Client: Which surface of the target, a fibroblast growth factor, does this minibinder cover?

Target sequence: MTERDFTAFALLSSTTDNRDTKHNSLIKLHCRNGGFHLRILPSGTVDASRQDNDINTLLKVKAVKAGVVAIRGHETGLYLAMDKCGRLYGTAVLNEECFFIEKMEENHYNTYRSQRYQDNGDWFVGIRKNGRTKDGSRTHKGQNAVYFLPIPVDGSVQ

Starting binder: MTLQEIYKKFMKDFDKFLPKFMKARWAGKASKAILEELAQFVETFKKLNRMLRANGLNGGSDDDN

Consultant: It covers a largely nonpolar patch on the target's strands, including M104, Y109 and L149 through P152, and a more polar area around H30, R32, R50 and D52. The binder's first helix lies mainly on the former, its second helix spans both, and its acidic tail reaches the target's K129 and K134. All the structures and binding changes discussed here are a computational model's predictions, not experimental observations.

Client: What does E43R do in the binder's second helix?

Consultant: This candidate ranks about level with the starting design, which remains the parent. E43 sits near the target's D52, a like charge. Arginine removes that pairing but finds no lasting partner, and the binder loses contacts with the target's H37 and K129, which may cancel any benefit.

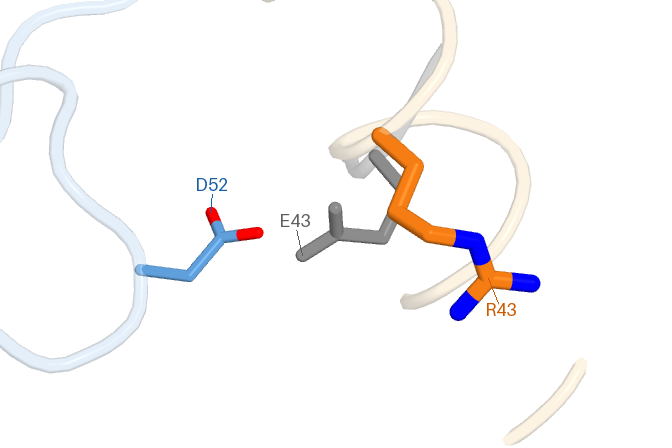
E43R is shown beside target D52, with the old side chain in gray, the new one in orange and the target residue in blue. Here and below, any dashes link polar atoms that lie close in one sampled model; a bond that most other predictions lack is treated as absent in the text.

Client: And F45H, on the same helix?

Consultant: Computed binding goes up sharply, and this candidate becomes the parent. Phenylalanine rests against the target's H30, R32 and G35. Histidine keeps those contacts and adds hydrogen bonds to H30 and the backbone of R32. The likely lesson is that this polar site suits a ring that can hydrogen bond as well as fill space.

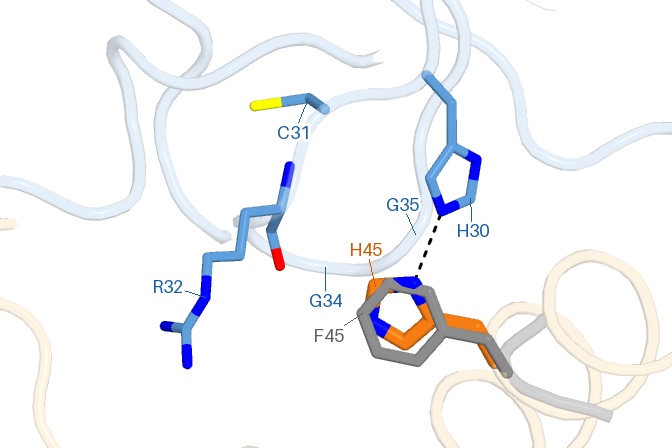
F45H is shown among target H30, C31, R32, G34 and G35.

Client: How does N49Y fare, one turn further along?

Consultant: It ranks lower than the parent. Asparagine touches the target's G34 and R50, whereas tyrosine retains only G34, and the binder's F14 and F21 lose contacts too. The large ring may fit poorly so close to the target's loop.

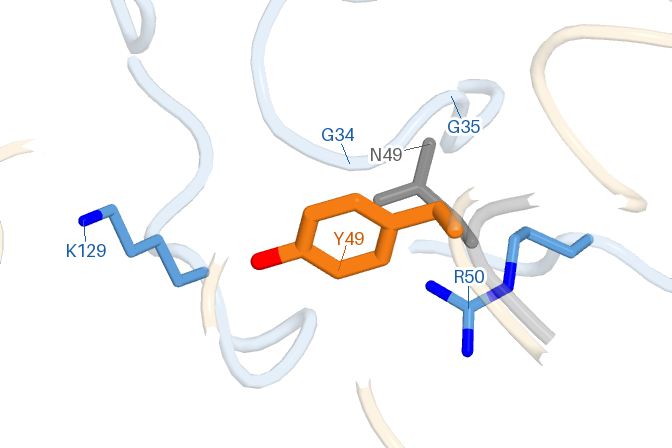
N49Y is shown with target G34, G35, R50 and K129.

Client: What about N49D?

Consultant: It is predicted to diminish binding greatly. Aspartate keeps both of asparagine's contacts and even forms a salt bridge with the target's R50, so its contacts do not explain the result. One possibility is that partly burying a charge beside the target's G34 costs more than the bridge returns.

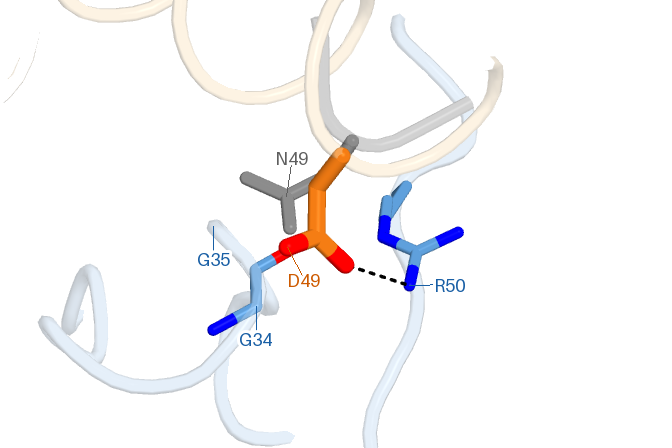
N49D appears next to target G34, G35 and R50.

Client: What happens with R50E at the neighboring binder position?

Consultant: Computed binding is essentially unchanged, so the parent stays. The binder's arginine hydrogen bonds to the backbone of the target's own R50, while glutamate lies against that residue and forms a salt bridge with it. This looks like an even trade between polar interactions.

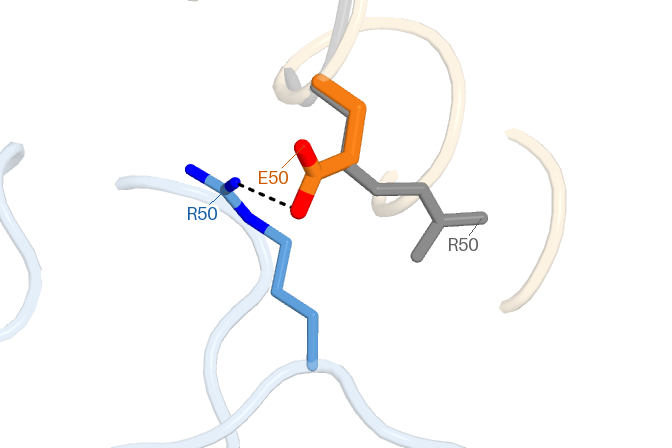
Binder mutation R50E is shown with target R50, the old binder overlaid on the new pose.

Client: Does N65Q, at the tip of the tail, change anything?

Consultant: It ranks about the same as the parent. Asparagine only grazes the target's R128, and glutamine only grazes K134 and R138, so there is probably little to gain or lose.

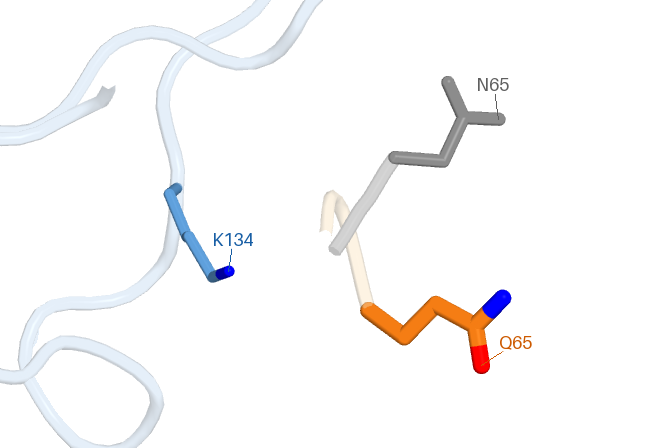
N65Q is shown near target K134, with the old binder superimposed on the new pose.

Client: Back on the second helix, how does N49V compare?

Consultant: This candidate is expected to be a weaker binder. Valine still meets the target's G34 and R50, but the binder's H45 loses its hydrogen bond to the backbone of target R32. Valine branches close to the main chain and generally suits helices poorly. Taken with tyrosine and aspartate, it suggests that this position prefers a compact, polar, uncharged side chain.

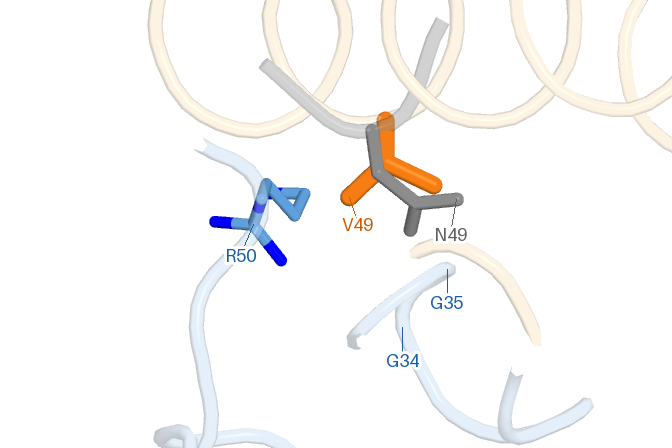
N49V is drawn with target G34, G35 and R50.

Client: What comes of L35A+N65H?

Consultant: The pair is computed to be unfavorable. L35, on the second helix, brushes the target's P152 and V157, while alanine makes no lasting contact. In the tail, histidine swaps a faint contact with target R128 for one with R138. The binder also shifts, and its F21 comes away from the target's L149 and P152. Lost leucine bulk is a plausible cause, but neither mutation is tested alone.

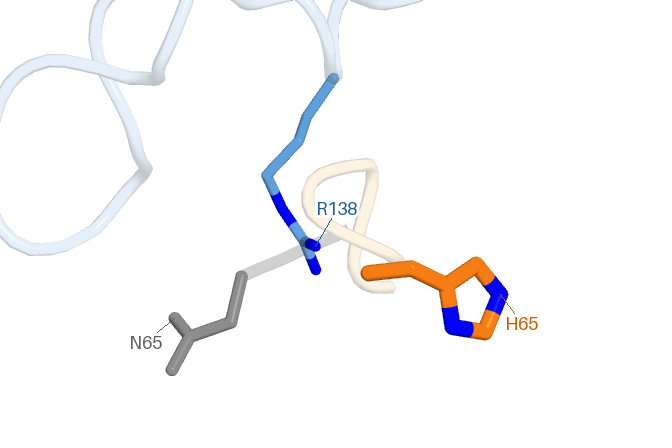
N65H is shown near target R138, with the old binder laid over the new pose.

Client: And L18K, in the first helix?

Consultant: Computed binding goes down. Leucine sits against the target's Y109 and L149. Lysine keeps both contacts and hydrogen bonds to Y109, but brings a positive charge near the target's R32. The binder also loses hydrogen bonds from D15 to target Y109 and from H45 to the R32 backbone. A nonpolar side chain seems the better match here.

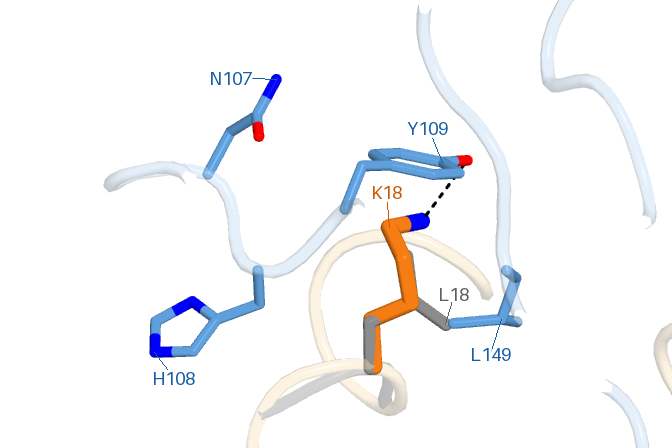
L18K is shown with target N107, H108, Y109 and L149, the old binder overlaid on the new pose.

Client: Where does N65Y rank?

Consultant: Roughly level with the parent. Tyrosine exchanges a glancing contact with the target's R128 for equally faint ones with K134 and R138. Even a large ring apparently finds little to hold at the end of the tail.

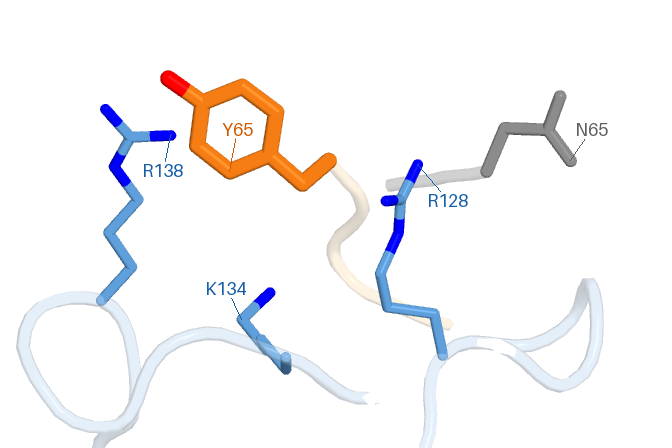
N65Y appears with target R128, K134 and R138, the old binder superimposed on the new pose.

Client: What does R25H+R53D do?

Consultant: It is predicted to boost binding, and both mutations join F45H in the new parent. On the second helix, R53 places a positive charge near the target's R50, and aspartate turns that repulsion into a salt bridge. On the first, R25 leans on the target's P150, while histidine only skims P150 and P152. The charge reversal is an appealing explanation, but the two mutations arrive together, so their shares are unknown.

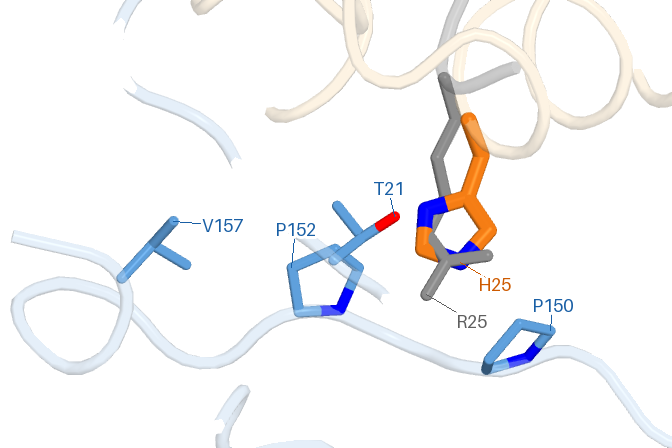
R25H is shown with target T21, P150, P152 and V157.

Client: How does F21Y do on that parent?

Consultant: It is computed to be about neutral and is not kept. Either ring on the first helix contacts the target's P152, and tyrosine adds a hydrogen bond to the backbone of P150. That bond may only repay the cost of taking the hydroxyl out of water.

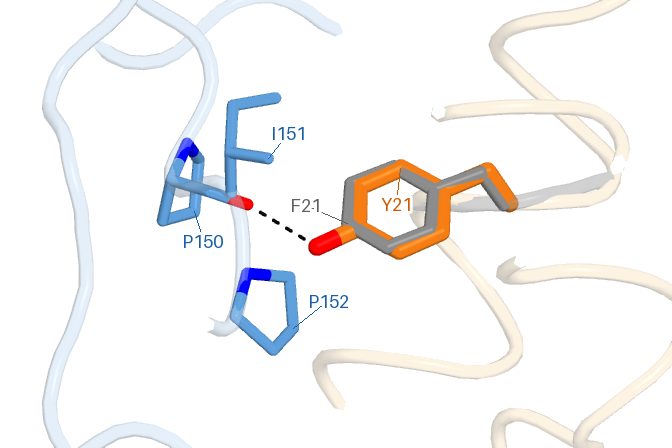
F21Y is drawn beside target P150, I151 and P152.

Client: What about P19H+A27Y, both in the first helix?

Consultant: This candidate ranks lower. Histidine keeps proline's contact with the target's H108 and adds a hydrogen bond to it, while position 27 has no stable target contact before or after. However, the binder shifts, separating its F21 from target P152 and its M22 from target L149, and its D15 loses the hydrogen bond to Y109. Those losses may outweigh the new bond, and either mutation could be responsible.

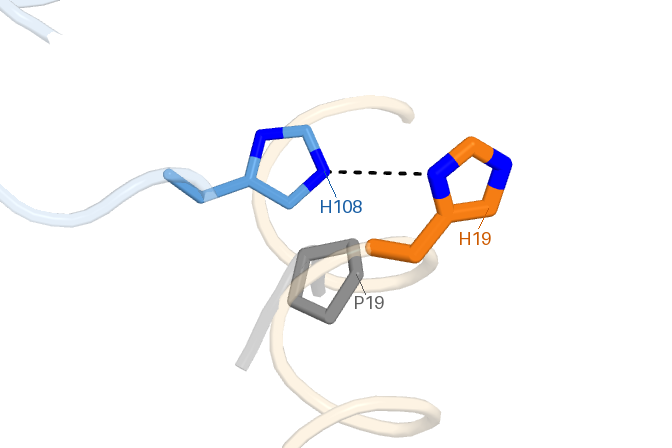
P19H is shown next to target H108.

Client: And L38M, in the second helix?

Consultant: Predicted binding holds steady, and the parent is retained. Leucine contacts the target's I151, and methionine reaches L149 as well. Meanwhile the binder's M22 loses its contact with L149, so the nonpolar packing seems merely redistributed.

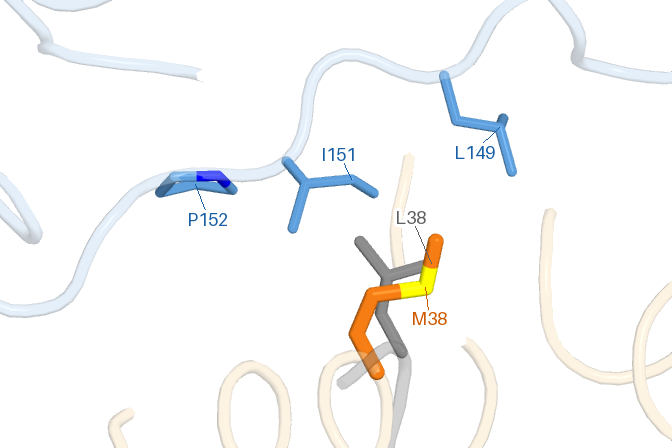
L38M appears with target L149, I151 and P152.

Client: How does Y7F+A27E compare?

Consultant: It ranks alongside the parent and is not carried forward. Y7 only brushes the target's R32, and phenylalanine has no persistent contact. Neither alanine nor glutamate at 27 engages the target. Both of these first-helix positions appear peripheral.

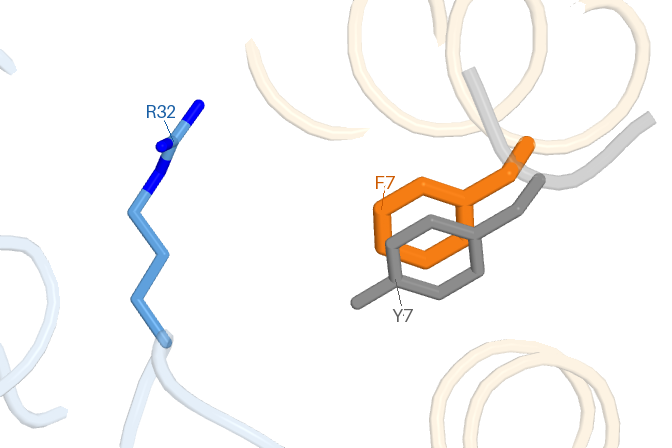
Y7F is shown with target R32.

Client: What is the effect of W26F?

Consultant: The candidate is expected to bind about as well as the parent, which stays. Tryptophan, near the end of the first helix, covers the target's E102 and M104, while phenylalanine keeps only M104. The smaller ring seems sufficient there.

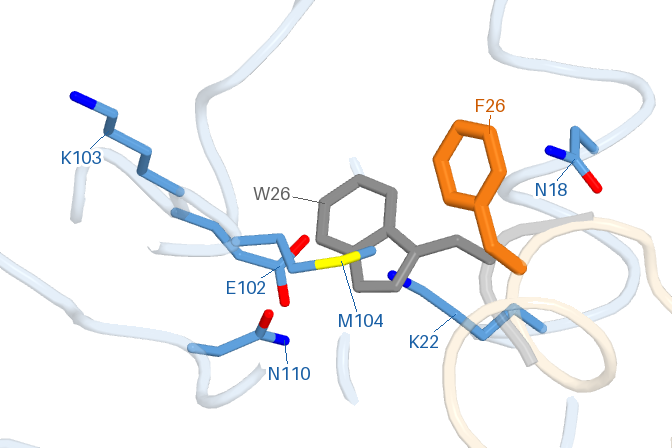
W26F is shown among target N18, K22, E102, K103, M104 and N110.

Client: And G28T, in the loop between the helices?

Consultant: It is computed to be unfavorable. Neither residue has a lasting target contact, yet the binder shifts: its F21 leaves the target's P152, and its M22 leaves L149 and P150, although other contacts form. Glycine allows backbone angles that threonine resists, so the mutation may act by reshaping the turn.

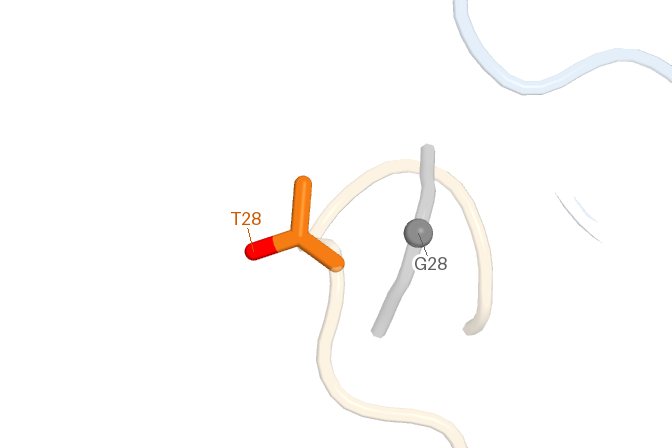
G28T is shown with the old binder overlaid on the new pose and no target residue near enough to draw.

Client: Which design ranks highest overall?

Consultant: The one carrying R25H+F45H+R53D. It ranks far higher than the start, and its interface is predicted with confidence.

Its sequence is: MTLQEIYKKFMKDFDKFLPKFMKAHWAGKASKAILEELAQFVETHKKLNRMLDANGLNGGSDDDN

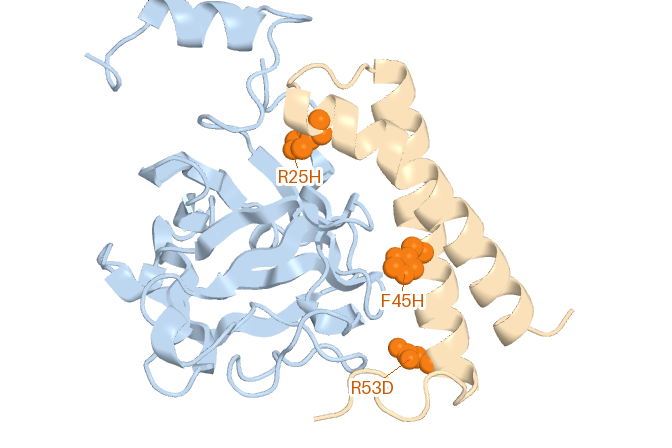
The whole final complex is shown with the target in pale blue, the binder in pale orange and the side chains of R25H+F45H+R53D as orange spheres.

Client: So what does this target want from a binder?

Consultant: The predictions favor nonpolar side chains at binder positions 14, 18, 21, 22, 26, 38 and 42, covering the target's M104, Y109 and L149 through P152. Similar residues are tolerated at 21, 26 and 38. On the polar side, the clearest preference is for histidine at 45, hydrogen bonding to the target's H30 and R32 backbone. The top design also keeps a neutral asparagine at 49 and pairs its D15 with target R32, its K46 with target D52 and its acidic tail with target K129 and K134. Its D53 faces target R50, though that mutation is supported only together with H25.

The predictions disfavor lysine at 18, tyrosine, valine or especially aspartate at 49, and threonine in place of the turn's glycine. They also caution against changes that shift the first helix off its nonpolar contacts, even when a new hydrogen bond comes with them.